# Shaping a nanobody against an NlpC/P60 domain

How can a few loops grip a surface where greasy side chains lie among charged and polar ones? Burying hydrocarbon is favorable, but a polar group stripped of water needs a new partner. This problem arose on an NlpC/P60 domain-containing protein from Candidatus Magasanikbacteria, with a nanobody as the binder. All structures and outcomes here were computed by a model and remain unverified by experiment.

Target: MSTLSQPALDVIYAYETLTFGSTEVMCPYVNNKRQKVRGALRALIGKGSPEEIEEEATILALRKHIDLRKADPEMLKTFLVDNNLGIDCSGFVYHVLDAEMKATKGISLKKVLSFPLASSPIRRLLTKLRPVENTNVKTLAHEKNSSTVSLSDIAAGDFITMNGSKKVGNPDHVLLVASVDGNTVSLVHSFKLPKDGKYNHGIKHCSVTISNPTKSLSEQKWDDEEILAAVKDADVVEMRRLGM

Starting nanobody: QVQLVESGGGLVQTGGSLRLSCAASGRTDSIYTMGWFRQAPGKEREFVSSIIWRFNIKFYANSVKGRFTISRDNAKNTVYLQMNSLKAEDTAVYYCAASKSTKYNLTGESDYDYWGQGTQVTVSS

Co-folded model of the target and the binder:
């Protein structure tokens, strides 16, 4: 059995339980295509830590004369979603893997990631000063940062990248492997599925059973039909591992 | 606020199998770990197995590794303990427990917040 460390799981739990007073709410998904930038604030572009998202939500609510500590969970969720406060898929995976790397290897994720898609060597250096802000699914899938993993060798901390879209126009996506028990792979990610509607998106859990490791990920046994549909819609789907 | 109801106990011969079930109800959204403990006559209650609900992460006492399997059914809010190759020393009252703690490998009674009433397992030769 392979599992994420306790500090990595704590980051996941923190996104699931954004806290305002005594009330908790799951962090929404944010599609980073919405260009609401207040300087370089990570919480405004779907890249914030749980604490940064809580702080920014509180500041925004105060400006609107709203006390989030008095809101019920549905009101909290509506406020976050309507104000584009949440975590995107690669930002979520970044923060969890950063905790995992620190716990297991004593190294922050920013020290091992390269940003080869930056336009120049100087731009690449500046990009490393704000690593989570500049990490997307293509960054994580780049050969300088990760390599493909055989479906017979999956371990916790591996991630599934989904790049491109055949029909539906889905964004690029990434799911993190939280645990492996025999052939059963447990996954966690930040996403919006059709069944979620406008307000019920955020941190998702699903599993895939590797019934035949020589077949593609779309040909394995998934426990969620909508996630499987997204996997089938992607142009490229790979299991990958950070190159350390 | 969480109720746990065990079932599936009974009498079985050495080498036999039983499957225990524990149905959880109430405010189960705050539960991160479910587990099984057992208490033989004249002994302290001991840890058997646990599962971290959301991640399917499983732990076993050394005395049951390879013979017992913990599993869950998300749709039914139910945890199972499949007990194979049963021995006389497995005779005990088996208790289901649930914890609000997010910590790994919760093996102490004090780590668990909610308890079932127990189900008797008797292994005869």
């Amino acid at each position: 059995m392979s599992t994420l460390s306790q500090p990595a799981l704590d980051v996941i739990y923190a996104y699931e339980t954004l806290t305002f007073g005594s009330t908790e709410v799951m962090c929404p998904y944010v599609n980073n295509k919405r260009q609401k930038v207040r300087g370089a604030l990570r919480a405004l572009i779907g890249k914030g830590s749980p604490e940064e998202i809580e702080e920014e939500a509180t500041i925004l609510a105060l400006r609107k004369h709203i006390d989030l500590r008095k809101a019920d969970p549905e009101m909290l969720k509506t406020f976050l979603v309507d104000n584009n406060l949440g975590i995107d898929c690669s930002g979520f995976v970044y923060h969890v893997l950063d905790a995992e790397m620190k716990a297991t290897k004593g190294i922050s994720l920013k020290k091992v990631l390269s940003f080869p898609l930056a336009s120049s060597p100087i731009r690449r250096l500046l990009t490393k000063l704000r690593p989570v802000e500049n990490t997307n699914v293509k960054t994580l899938a780049h050969e300088k940062n990760s390599s493909t993993v055989s479906l017979s060798d999956i371990a916790a901390g591996d991630f599934i990248t989904m790049n491109g879209s055949k029909k539906v126009g889905n964004p690029d996506h990434v799911l993190l492997v939280a645990s492996v028990d025999g052939n059963t792979v447990s996954l966690v990610h930040s996403f919006k599925l059709p069944k979620d509607g406008k307000y019920n998106h955020g941190i998702k859990h699903c599993s895939v059973t590797i019934s035949n490791p020589t077949k593609s990920l779309s040909e394995q046994k998934w426990d969620d039909e909508e996630i499987l549909a997204a996997v089938k819609d992607a142009d490229v789907v790979e299991m990958r591992r950070l190159g350390m | 606020q969480v109720q746990l109801v065990e079932s599936g106990g009974g009498l079985v011969q050495t080498g036999g199998s039983l499957r225990l079930s524990c149905a959880a109800s109430g405010r189960t959204d705050s539960i991160y770990t479910m587990g099984w403990f057992r208490q033989a006559p004249g002994k302290e209650r001991e840890f058997v197995s646990s599962i971290i609900w959301r991640f399917n992460i499983k732990f076993y006492a050394n005395s049951v590794k390879g013979r017992f399997t913990i599993s869950r059914d998300n749709a039914k809010n139910t945890v199972y303990l499949q007990m194979n190759s049963l021995k006389a020393e497995d005779t005990a009252v088996y208790y289901c427990a649930a914890s609000k703690s997010t910590k790994y490998n919760l093996t102490g009674e004090s780590d668990y917040d909610y308890w079932g009433q127990g189900t008797q397992v008797t292994v005869s030769s």

Numbering is sequential along each chain, without antibody conventions. The site joined a target helix bearing Q6, L9, D10, I12, Y13 and E16 to neighboring strands and the N-terminal residues. The nanobody reached it through Y32 in CDR1, R54, F55, I57 and K58 in CDR2, and T102 and Y104 in CDR3. This design was the first running best.

## 1. I57->R + Y104->F

With I57->R + Y104->F, predicted binding was much weaker. I57 had rested against the target's M1, T3 and S179, while Y104 hydrogen-bonded to T3 and the L4 backbone. The variant added a charge and removed a hydroxyl, and the model could not place it reliably. Either mutation could have been responsible.

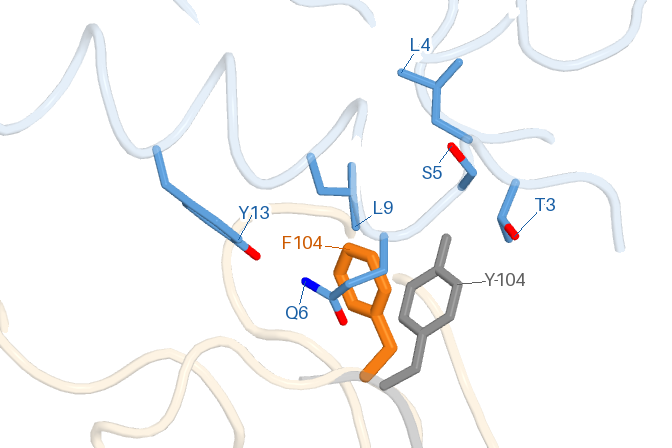
Y104->F, overlaid on the earlier pose near target T3, L4, Q6 and L9, with the old side chain gray, the new one orange and target residues blue. Dashes in these pictures mark polar contacts in a single prediction; the text follows the consensus of the predictions, so the two can differ.

## 2. F55->S + Y104->I

Under F55->S + Y104->I, the modelled interface deteriorated sharply. The F55 ring had nestled among target L9, I12, Y13, A178 and H205, and no dependable pose remained. Serine probably left that hydrophobic patch uncovered, although the loss of the Y104 ring may also have mattered.

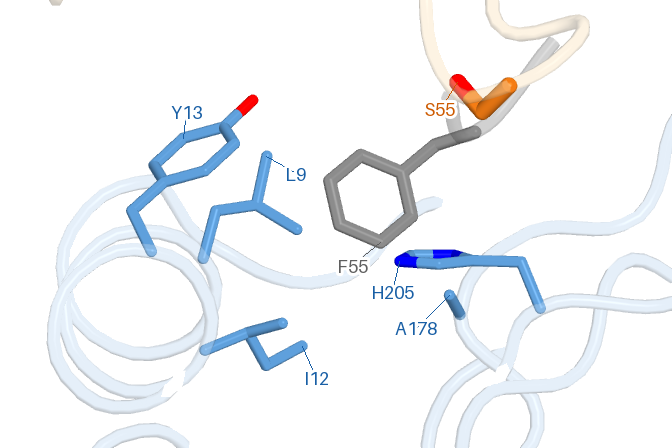
F55->S, overlaid on the earlier pose among target L9, I12, Y13, A178 and H205.

## 3. F55->W

F55->W alone was expected to hurt greatly. Tryptophan preserved aromatic character, yet the binder's placement became uncertain. The larger ring may not have fitted while the backbone of residue 55 kept its hydrogen bonds to target S179 and S186.

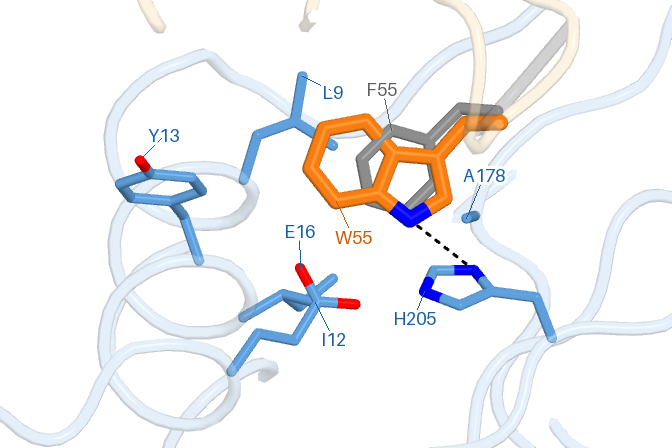
F55->W beside target L9, I12, Y13, E16, A178 and H205.

## 4. K58->F

Predicted binding was greatly reduced by K58->F. The lysine had lain against target M1 and formed a salt bridge with D181, whereas the variant had no well-defined position. A phenyl ring cannot pair with a carboxylate, which may have been part of the cost.

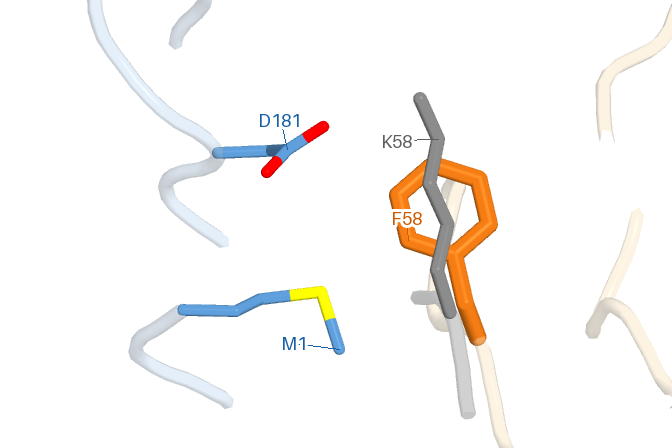
K58->F near target M1 and D181.

## 5. R54->Y

R54->Y made predicted binding far weaker. Arginine had contacted target H205 and paired its charge with E16. With tyrosine the model found no convincing arrangement, suggesting that a rigid, neutral ring was a poor substitute for the long, flexible cation.

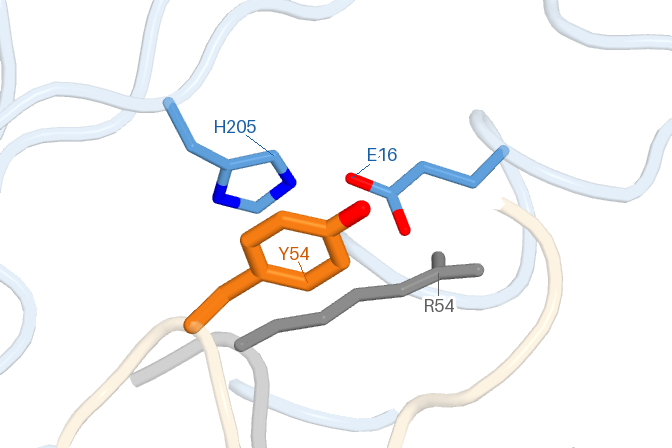
R54->Y near target E16 and H205.

## 6. K58->R

After K58->R, the modelled interface deteriorated badly. The salt bridge to target D181 survived, but packing against M1 and D181 disappeared. Charge alone was apparently insufficient, and lysine's slimmer tip may have fitted better.

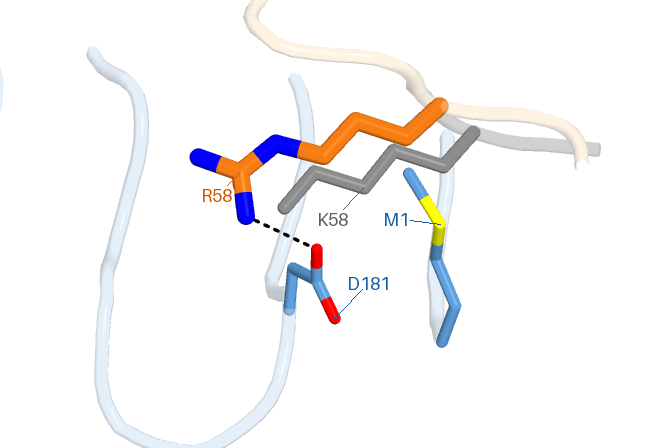
K58->R beside target M1 and D181.

## 7. F55->V

F55->V was expected to hurt severely, and no trustworthy pose emerged. Valine is hydrophobic but probably too short to span the patch from target L9 to H205. Given the tryptophan result, this position seemed to require a particular size and shape. The starting design remained the running best.

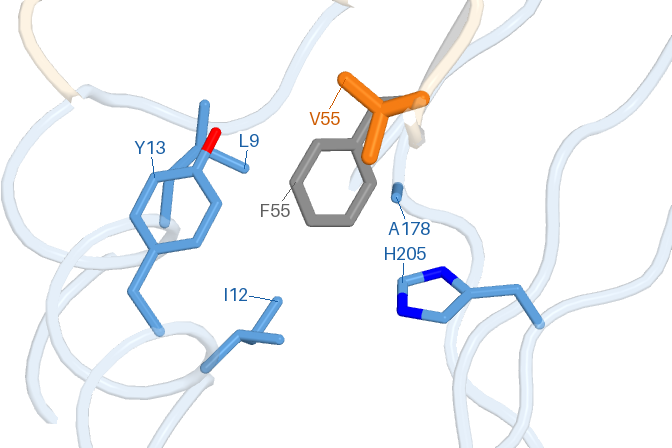
F55->V, overlaid on the earlier pose among target L9, I12, Y13, A178 and H205.

## 8. T102->L

With T102->L, predicted binding was stronger. Leucine kept threonine's backbone hydrogen bond to target Q6 and its contact with Y13, and also reached L9, plausibly burying more of the helix's nonpolar face.

Elsewhere, binder Y32 gained a hydrogen bond to E16 and binder K103 a salt bridge to D10, while R54 stopped packing on E16 and K58 on M1. This variant became the running best.

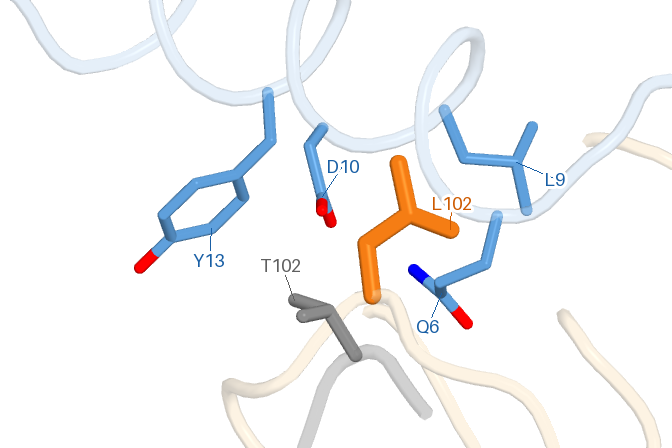
T102->L beside target Q6, L9, D10 and Y13.

## 9. I52->L

The modelled interface improved with I52->L, which was carried forward. This CDR2 isoleucine had made no steady contact, and leucine only grazed target L9. Binder I57 now packed on L9 too, though F55 lost its backbone bond to S186. The benefit may have been indirect, through a small adjustment of the loop.

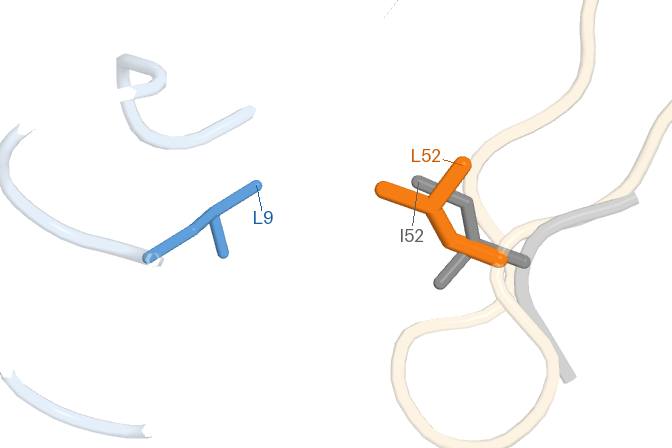
I52->L near target L9.

## 10. D29->F + Y104->R

Predicted binding was improved by D29->F + Y104->R, and both mutations entered the running best. Residue 29, in CDR1, had no lasting target contact in either form. Arginine reproduced tyrosine's hydrogen bonds to target T3, L4 and Q6 and its packing on Q6 and L9, but no longer touched S5.

Binder K58 gained packing on D181, while R54 lost its salt bridge to E16. These contacts did not clearly explain the gain, and neither mutation was tested alone.

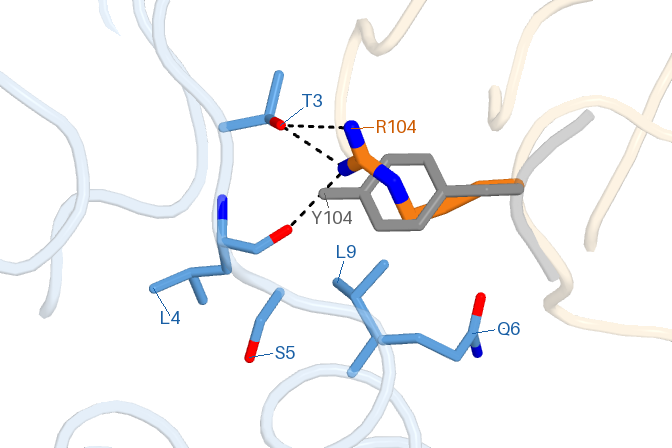
Y104->R beside target T3, L4, S5, Q6 and L9.

## 11. R54->H

R54->H greatly reduced predicted binding. Histidine still lay against target H205, and the only contact lost was binder K58's packing on D181, so the contacts explained little. The running best already lacked the E16 salt bridge, so arginine's advantage over both rings perhaps lay in its reach or overall charge.

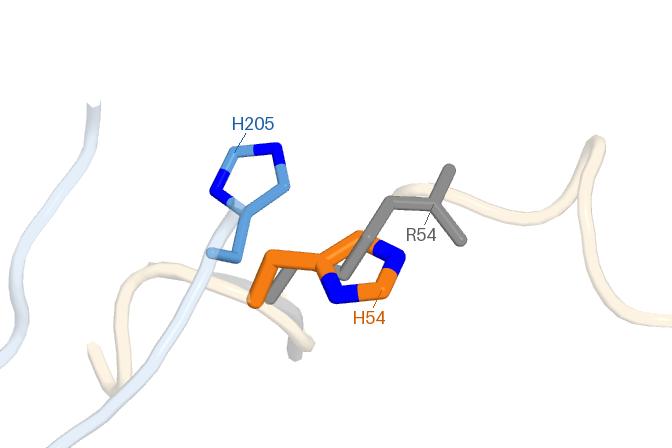
R54->H beside target H205.

## 12. L52->F + K103->T

For L52->F + K103->T, predicted binding was much weaker. L52 had brushed target L9 and K103 had paired with D10, but the model could not settle on a pose for the variant. Crowding by the new ring and loss of the charge were both possible causes.

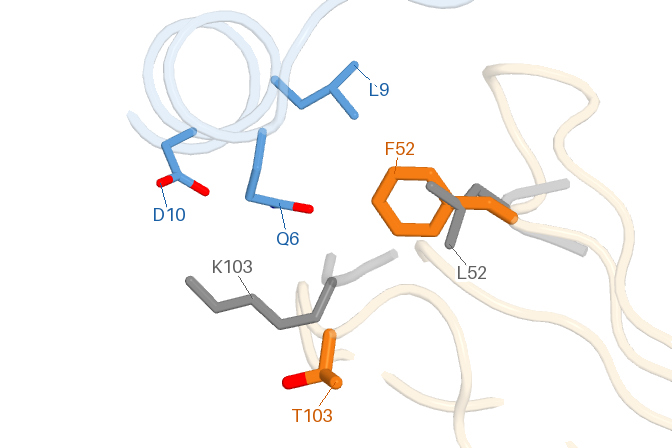
L52->F + K103->T near target Q6, L9 and D10.

## 13. N56->R + R104->H

The modelled interface deteriorated markedly with N56->R + R104->H. In CDR2, N56 had lightly touched target M1, S179, D181, T184 and S186, and arginine exchanged these contacts for a salt bridge to D223. H104 kept the bonds to L4 and Q6 but lost the one to T3.

Binder R54 regained its E16 salt bridge, while the I57–L9, K58–D181 packing contacts and the K103–D10 bridge were lost. New ion pairs apparently did not compensate for the wider disturbance.

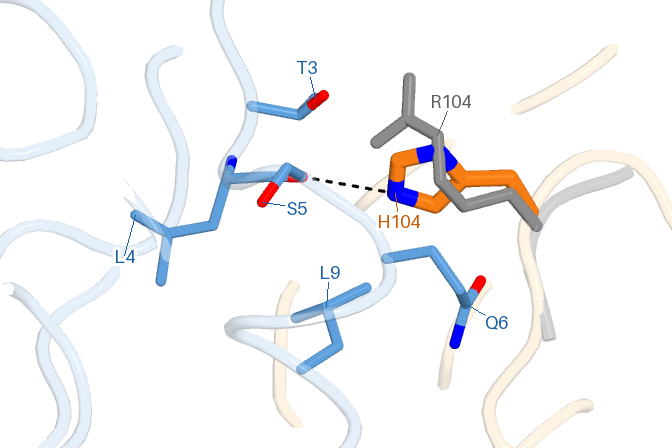
R104->H beside target T3, L4, S5, Q6 and L9.

## 14. L102->I + R104->L

L102->I + R104->L was expected to help, and the variant became the running best. I102 kept leucine's contacts with target Q6, L9 and Y13. L104 retained the backbone bond to Q6 and packing on Q6 and L9, but gave up the hydrogen bonds to T3 and L4. Binder K103 also lost its D10 salt bridge.

Those polar contacts were therefore dispensable here. Nonpolar packing on the helix may have been more valuable, though the two mutations could not be credited separately.

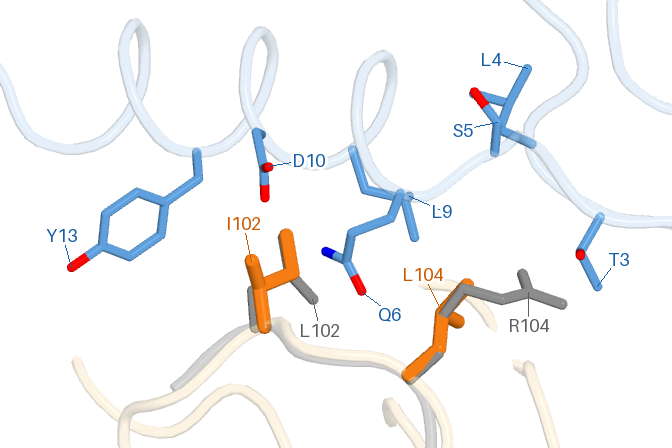
L102->I + R104->L beside target T3, L4, Q6, L9, D10 and Y13.

## What this target wants from a binder

The best design overall carried D29->F + I52->L + T102->I + Y104->L. Its modelled interface was confidently placed, and its predicted binding was far stronger than at the start.

Final nanobody: QVQLVESGGGLVQTGGSLRLSCAASGRTFSIYTMGWFRQAPGKEREFVSSILWRFNIKFYANSVKGRFTISRDNAKNTVYLQMNSLKAEDTAVYYCAASKSIKLNLTGESDYDYWGQGTQVTVSS

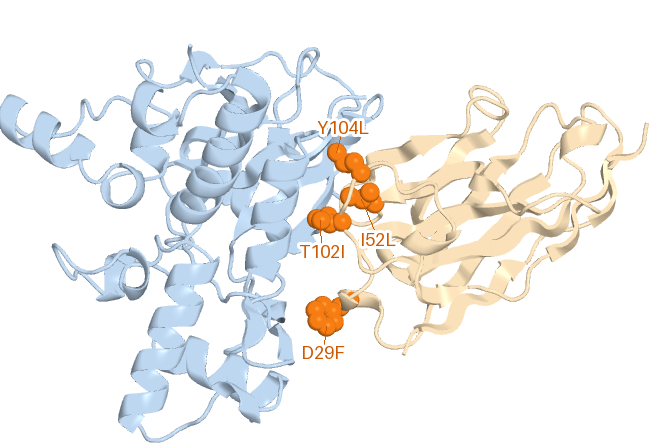
The final complex, with the target pale blue, the binder pale orange and side chains that differ from the start as orange spheres.

The predictions favored hydrophobic cover around target L9. Binder F55 filled the patch formed by L9, I12, A178 and H205, supported by I57 and leucine at 52. Branched aliphatic side chains at 102 and 104 lay along the helix, with both backbones bonded to Q6.

Around this core, the predictions favored lysine at 58 against D181 and arginine at 54 against H205, while the unvaried Y32 met Y13 and E16. They argued against resizing F55, placing rings at 54 or 58, or assuming that a conserved charge or an extra salt bridge would ensure a better fit.